# Shaping a nanobody against a TH1 domain-containing protein

Target, from a eukaryotic TH1 domain-containing protein: MPIEENSENDAQNDESTDQVNATSKGDHINVLSHPSLMKIMNKQGDQLVLFADKVLKFTGSGKIKCRILLITDFAVYIVDPDTGSLKRRIALAALDKICVSELNDNFFAVVIPTEYDLLMASTRKNEILYAIKTASDYELEVVSSNRFEYNAASDLVKEIEFEEVEGGIKTRILRK

Starting nanobody: EVQLVESGGGLVQAGGSLRLSCVASGIFFGLLRLAWYRQPPGNERDWVATIKRGRTEYADSVKGRFTVSRDNAKNTLYLQMNSLEPEDTATYYCWDSDGDIWGQGTLVTVSS

Here is the predicted structure of the unmutated complex.
Amino acid sequence: MPIEENSENDAQNDESTDQVNATSKGDHINVLSHPSLMKIMNKQGDQLVLFADKVLKFTGSGKIKCRILLITDFAVYIVDPDTGSLKRRIALAALDKICVSELNDNFFAVVIPTEYDLLMASTRKNEILYAIKTASDYELEVVSSNRFEYNAASDLVKEIEFEEVEGGIKTRILRK
Amino acid sequence: EVQLVESGGGLVQAGGSLRLSCVASGIFFGLLRLAWYRQPPGNERDWVATIKRGRTEYADSVKGRFTVSRDNAKNTLYLQMNSLEPEDTATYYCWDSDGDIWGQGTLVTVSS
Repeated sequence: MPIEENSENDAQNDESTDQVNATSKGDHINVLSHPSLMKIMNKQGDQLVLFADKVLKFTGSGKIKCRILLITDFAVYIVDPDTGSLKRRIALAALDKICVSELNDNFFAVVIPTEYDLLMASTRKNEILYAIKTASDYELEVVSSNRFEYNAASDLVKEIEFEEVEGGIKTRILRK
Repeated sequence: EVQLVESGGGLVQAGGSLRLSCVASGIFFGLLRLAWYRQPPGNERDWVATIKRGRTEYADSVKGRFTVSRDNAKNTLYLQMNSLEPEDTATYYCWDSDGDIWGQGTLVTVSS
């Protein structure tokens, strides 16, 4: 019974559970002010927001979508920022690993063997990785490679490649 | 960023007891994967104990003598050290493994 791991973060009374400041510095969008996000969390019983912000999501069809990435004490959520609709809920226990490059880019992939993977980009990449690792019950593997595969959708394997070039990092996504 | 500060080290006679503290700054203290390590003089750091979500693990050399615990209200990790031996002399560090963050250490000297 690992229940007492959920941090109350101080000795504050019921006011700390109502106070926006009770959420983490990782909550960059003030989740409490978003009824749709609160509804999603309340339905599942999640109590803590470890991270929340907009990210870029790279779809299997090759589109780039802006999404809210919400990481709680139990799950990772992908939410449409315009409608508030839930696109995906991934239990932390379902994560296998996180893939990143060996370079200083903003990309990361979350590998979910029972479904399909997520390729995302964010200037808050390191904060996101720390939040996911901290929220996980087990020590989640982070694999660094300048070339890795991911399952972008059912029966769709893609490969992302990173190459340091003059003036920056060249990124290529290839269908396998 | 999480910051870790150890305290409670000092000089103690063999057979005695000492409690070390590690105060963590940062969010979600109760979720952190925290560990105690120790570095004897002139040696490498050795793992002592780990705590995550109430699960604890101990190095064989300290089982039954050392207890790790935490107080989430105070954001504090503790290491209770009983039946101390001169071989326990070391600088003791706390570590957040997910963030790879170390404290500055606190020195424990066990005299014979």

Each chain is numbered sequentially, without an antibody numbering scheme. All structures and binding outcomes here are computed rather than measured.

At the starting site, binder F28 and L31 in CDR1 cover a hydrophobic patch around target L50. Binder R33 in CDR1, with K52 and R53 in CDR2, hydrogen-bonds to the target backbone from T134 to Y138, where a helix gives way to an acidic loop. In CDR3, binder D96 and D98 rest against target Y130.

Each candidate is made from the baseline, the best design so far, and compared with it. All mutations are in the binder.

## CDR1 and CDR3 around the target helix

Problem: Following I27N, how does predicted binding compare with the starting baseline?

Solution: It is predicted to be better, and I27N is kept. Binder I27 in CDR1 has no lasting contact, while N27 grazes target S24 and K25 in a shifted pose. A polar amide may suit this polar loop better, though such light contacts explain little.

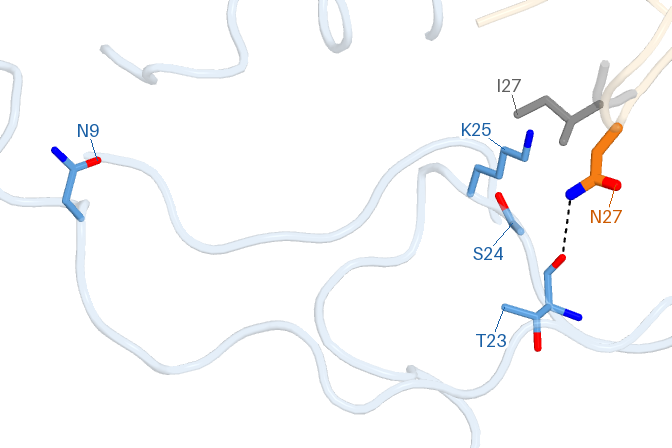
I27N near target T23, S24 and K25, with the old side chain gray, the new one orange and target residues blue. These views use one predicted model apiece and draw its polar contacts as dashes; a bond that most other predictions lack is treated as absent in the text.

Problem: Does D98E reduce the binder's predicted affinity?

Solution: Yes, the prediction falls, so D98 stays. Both CDR3 side chains lie against target Y130 and K133, but the longer glutamate trades a backbone hydrogen bond to K133 for a salt bridge. The binder also moves, and its F28 leaves target L48. These losses may outweigh the new charge pair.

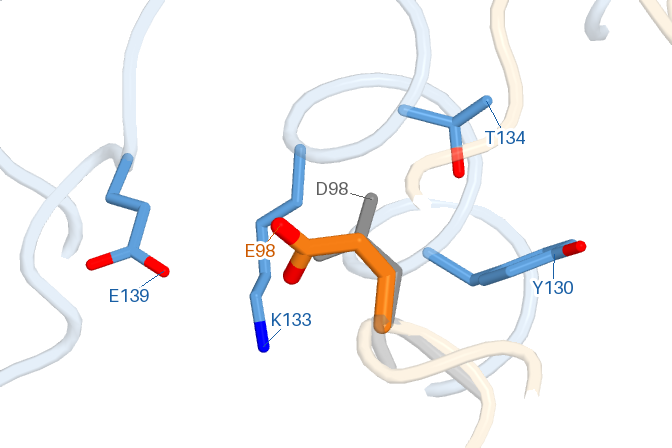
D98E near target Y130 and K133, with the old binder overlaid on the new pose.

Problem: What happens to binding in the G30R candidate?

Solution: It is predicted to rise, and G30R joins the baseline. Glycine makes no stable contact from this CDR1 position, whereas arginine forms a salt bridge with target D73. As the pose adjusts, binder F28 exchanges target L48 and V49 for Y130 and T134, and binder L31 picks up target L48. Both the bridge and the repacking may contribute.

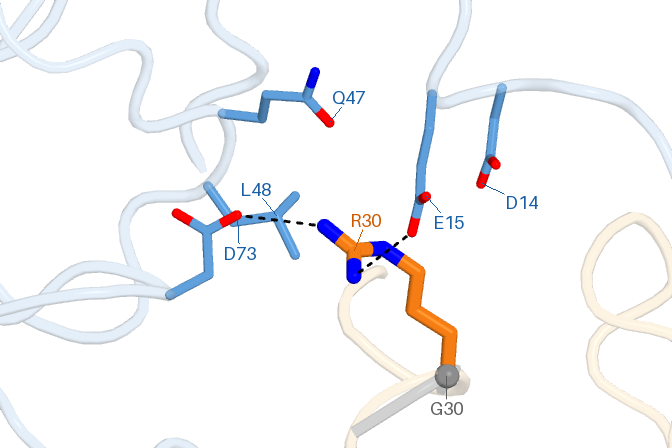
G30R near target L48 and D73, with the old binder overlaid on the new pose.

Problem: Does G99L give the target a stronger predicted partner than the baseline?

Solution: No, a far weaker one is predicted, so G99 stays. This CDR3 glycine only brushes target Y130, and with leucine the binder cannot be placed reliably. The loop may need glycine's small size or backbone freedom.

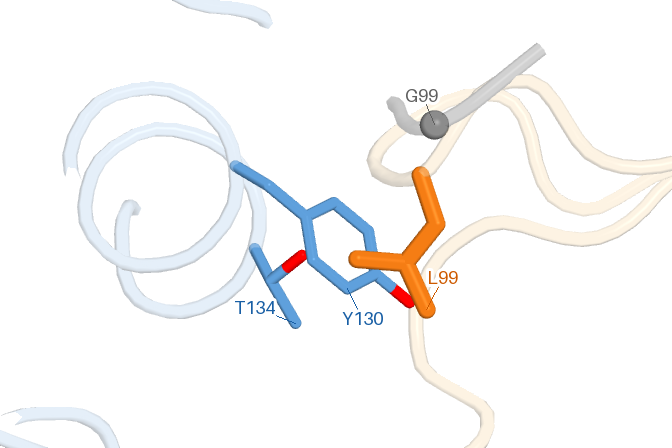
G99L overlaid on the baseline pose, near target Y130 and T134.

Problem: Following F28L, how does the binder compare with the baseline?

Solution: It is predicted to bind far worse, and the candidate is dropped. Binder F28 in CDR1 sits against target L50, Y130 and T134, while the leucine version has no dependable pose. In this baseline, a smaller side chain may fail to span the patch and the helix.

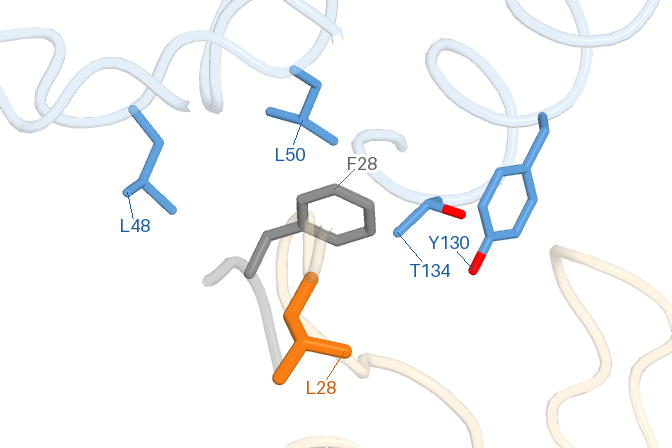
F28L overlaid on the baseline pose, near target L50, Y130 and T134.

## The acidic loop and the hydrophobic patch

Problem: Does S97K reduce predicted affinity?

Solution: No, the prediction is about the same, and the baseline is unchanged. Binder S97 in CDR3 scarcely reaches target E139, while lysine lies against it and forms a salt bridge. The cost of stripping water from the charges may offset their attraction.

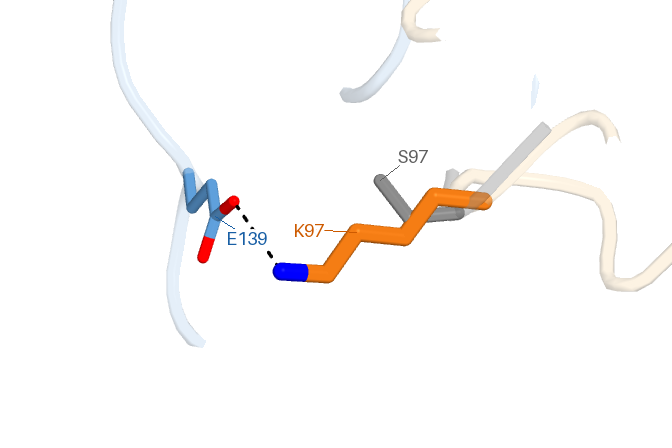
S97K beside target E139.

Problem: What happens to binding with L31Q, R53G and D96S together?

Solution: It is predicted to fall sharply, so none is kept. In the baseline, binder L31 touches target L48 and L50, binder R53 bonds to the target backbone and pairs with D137, and binder D96 hydrogen-bonds to target Y130. The candidate makes the first polar, removes the second's side chain and shortens the third. No reliable pose emerges, and the effects cannot be separated.

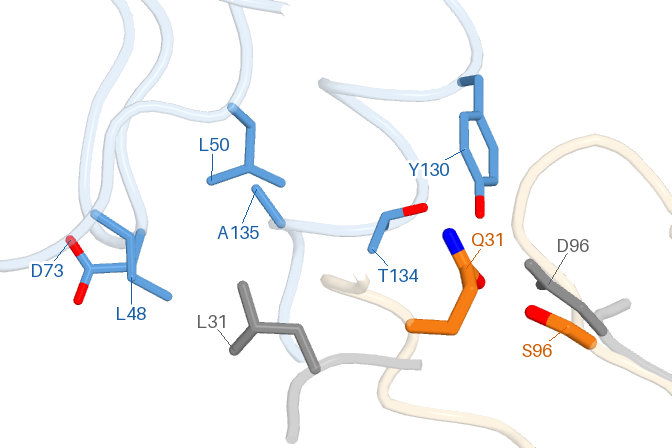
L31Q and D96S overlaid on the baseline pose, near target L48, L50 and Y130.

Problem: Do L31Y, R33K and R53L give the target a stronger predicted partner?

Solution: No, a much weaker one is predicted, and the baseline stands. Tyrosine adds bulk where binder L31 meets the hydrophobic patch. The other mutations remove arginine guanidinium groups, which suit the backbone carbonyls exposed at a helix end. The binder's placement becomes uncertain, and any of the three could be responsible.

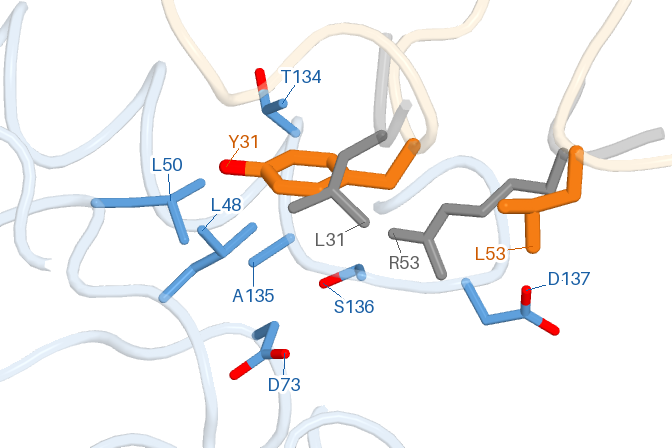
R53L and L31Y overlaid on the baseline pose, near target L50, A135 and D137.

Problem: Following R33V, how does binding compare with the baseline?

Solution: It is predicted to be far worse, so R33 stays. This CDR1 arginine hydrogen-bonds to the backbone of target K133, S136, D137 and Y138. Valine's short, nonpolar side chain cannot make those bonds, which probably explains why no convincing complex is found.

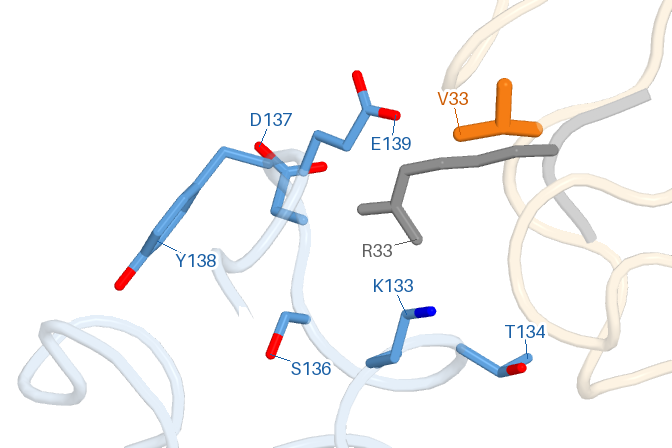
R33V overlaid on the baseline pose, near target K133, S136, D137 and Y138.

## CDR1 with the neighboring loops

Problem: Do N27I, R30S and S97D reduce predicted affinity?

Solution: Yes, the predicted loss is large, and all are discarded. Binder I27 gives up the hydrogen bond that N27 now makes to target T23, and binder S30 loses the bridge to target D73. Binder D97 brings a negative charge close to target E139. The pose shifts, and binder F28 leaves target Y130 and T134. Each change plausibly costs something.

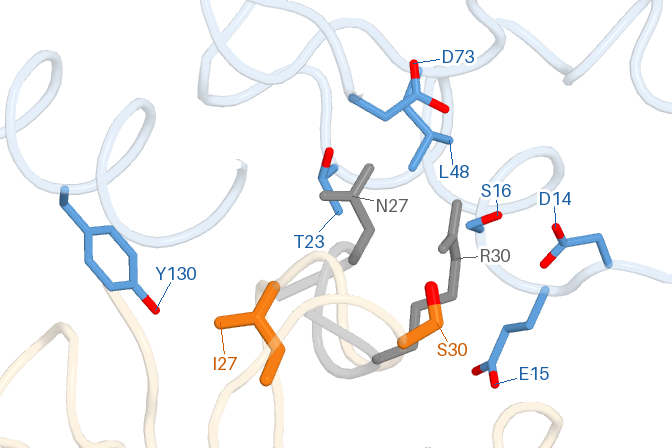
N27I and R30S near target T23, D73 and Y130.

Problem: What happens to binding in the candidate carrying L31T, R53K and D96F?

Solution: It is expected to drop steeply, so the baseline holds. Threonine offers target L48 and L50 less hydrophobic surface, lysine keeps the charge facing target D137 but has fewer hydrogen-bond donors, and phenylalanine cannot retain the hydrogen bond to target Y130. With no trustworthy pose, these remain possible causes only.

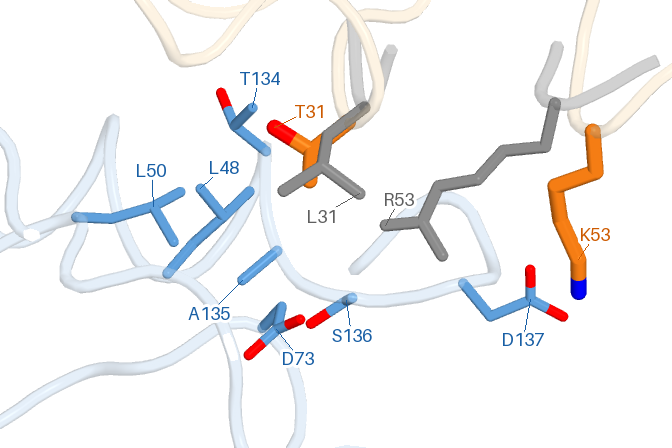
R53K and L31T overlaid on the baseline pose, near target L48, L50 and D137.

Problem: Does R30K give the target a stronger predicted partner?

Solution: No, a far weaker one is predicted, and R30 stays. Lysine could in principle preserve the salt bridge to target D73, yet the candidate finds no clear pose. Arginine's reach or shape may matter, but the contacts do not explain so large a loss, since earlier designs dock with glycine here.

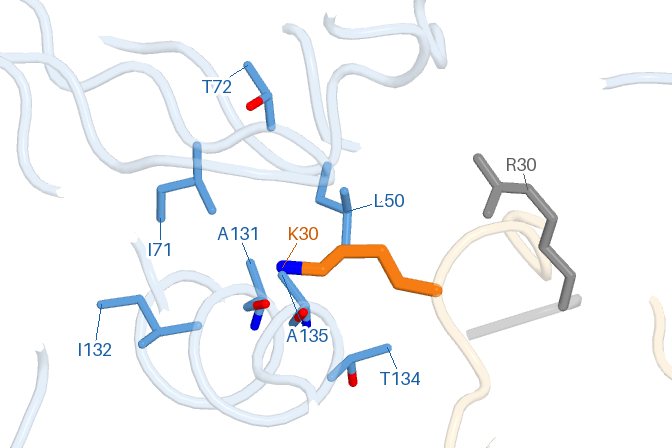
R30K overlaid on the baseline pose, with target L50, I71, T72 and A135.

Problem: Following L31F, K52R and D96G, how does the binder compare with the baseline?

Solution: It is predicted to bind much worse, and none is retained. Phenylalanine may crowd target L48 and L50, while glycine removes the side chain that bonds to target Y130. Binder K52 only skims target E139 in this baseline. The complex cannot be modelled with confidence, and no single mutation can be blamed.

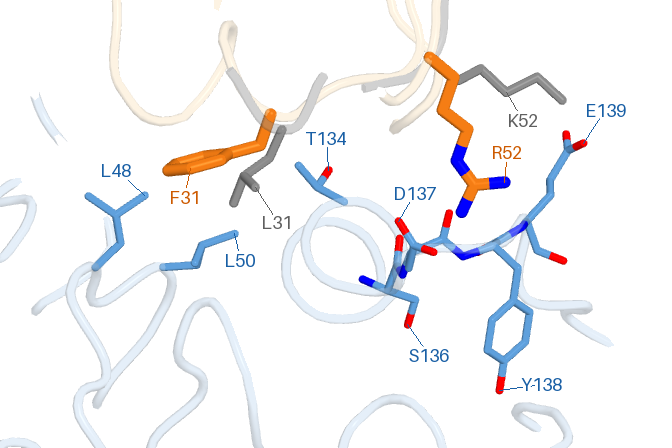
L31F and K52R overlaid on the baseline pose, near target L48, L50 and E139.

## Around target L50, Y130 and E139

Problem: Do F28L, G54E and S97K together reduce predicted affinity?

Solution: No, they raise the prediction greatly, and all three enter the baseline. Binder L28 keeps target L50 but contacts S24 and L48 in place of Y130 and T134, while binder L31 releases target L48. Binder K97 bridges to target E139. Position 54 in CDR2 makes no persistent contact before or after.

Alone, F28L is predicted to be far worse and S97K about neutral, and G54E is never tried separately. The gain may depend on the combination or on an indirect effect of G54E, and the contacts do not settle which.

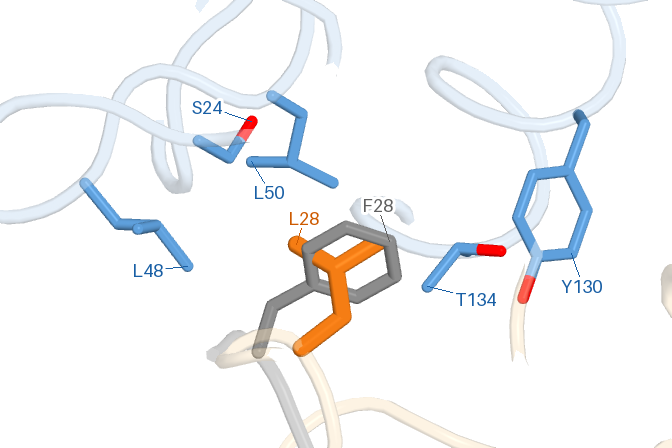
F28L among target S24, L48, L50, Y130 and T134.

Problem: What happens to binding in the D98F candidate?

Solution: It is predicted to fall a long way, so D98 stays. Phenylalanine still touches target Y130 and K133 and adds E139, but the backbone hydrogen bond to K133 disappears, and binder K97 no longer packs against target E139. D98E loses the same bond, suggesting that aspartate supports a favorable CDR3 geometry.

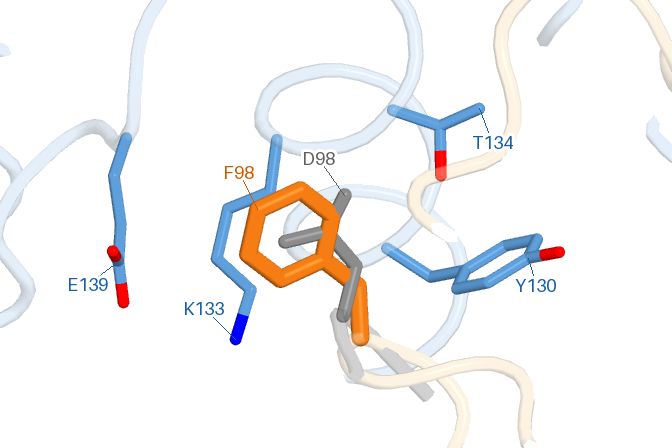
D98F near target Y130, K133 and E139.

## The whole interface

The best design carries I27N, F28L, G30R, G54E and S97K. It is predicted to bind far better than the starting nanobody, with a confidently modelled interface.

Final nanobody: EVQLVESGGGLVQAGGSLRLSCVASGNLFRLLRLAWYRQPPGNERDWVATIKRERTEYADSVKGRFTVSRDNAKNTLYLQMNSLEPEDTATYYCWDKDGDIWGQGTLVTVSS

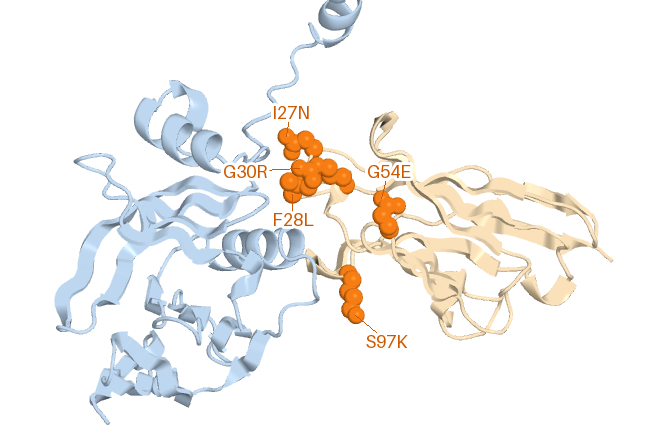
The final complex, with the target pale blue, the binder pale orange and side chains that differ from the start as orange spheres.

The predictions favor arginine at binder positions 33 and 53, donating hydrogen bonds to the target backbone at the helix end, though only R33 is tested alone. They also favor positive charges opposite the target's acids: binder R30 at target D73, and binder R53 and R55 at target D137. Binder K97 pairs with target E139 but brings no clear gain by itself.

In CDR1, the favored design has polar N27 beside target T23, and L28 and L31 on the patch around target L50. Binder L28 succeeds only in the candidate that also carries E54 and K97. In CDR3, the predictions favor compact D96, D98 and G99 near target Y130.

They disfavor lysine at binder position 30, valine at 33, and larger side chains at 98 or 99. Replacing binder L31, R53 or D96, or placing an acid opposite target E139, also looks risky, although that evidence comes only from combined mutations.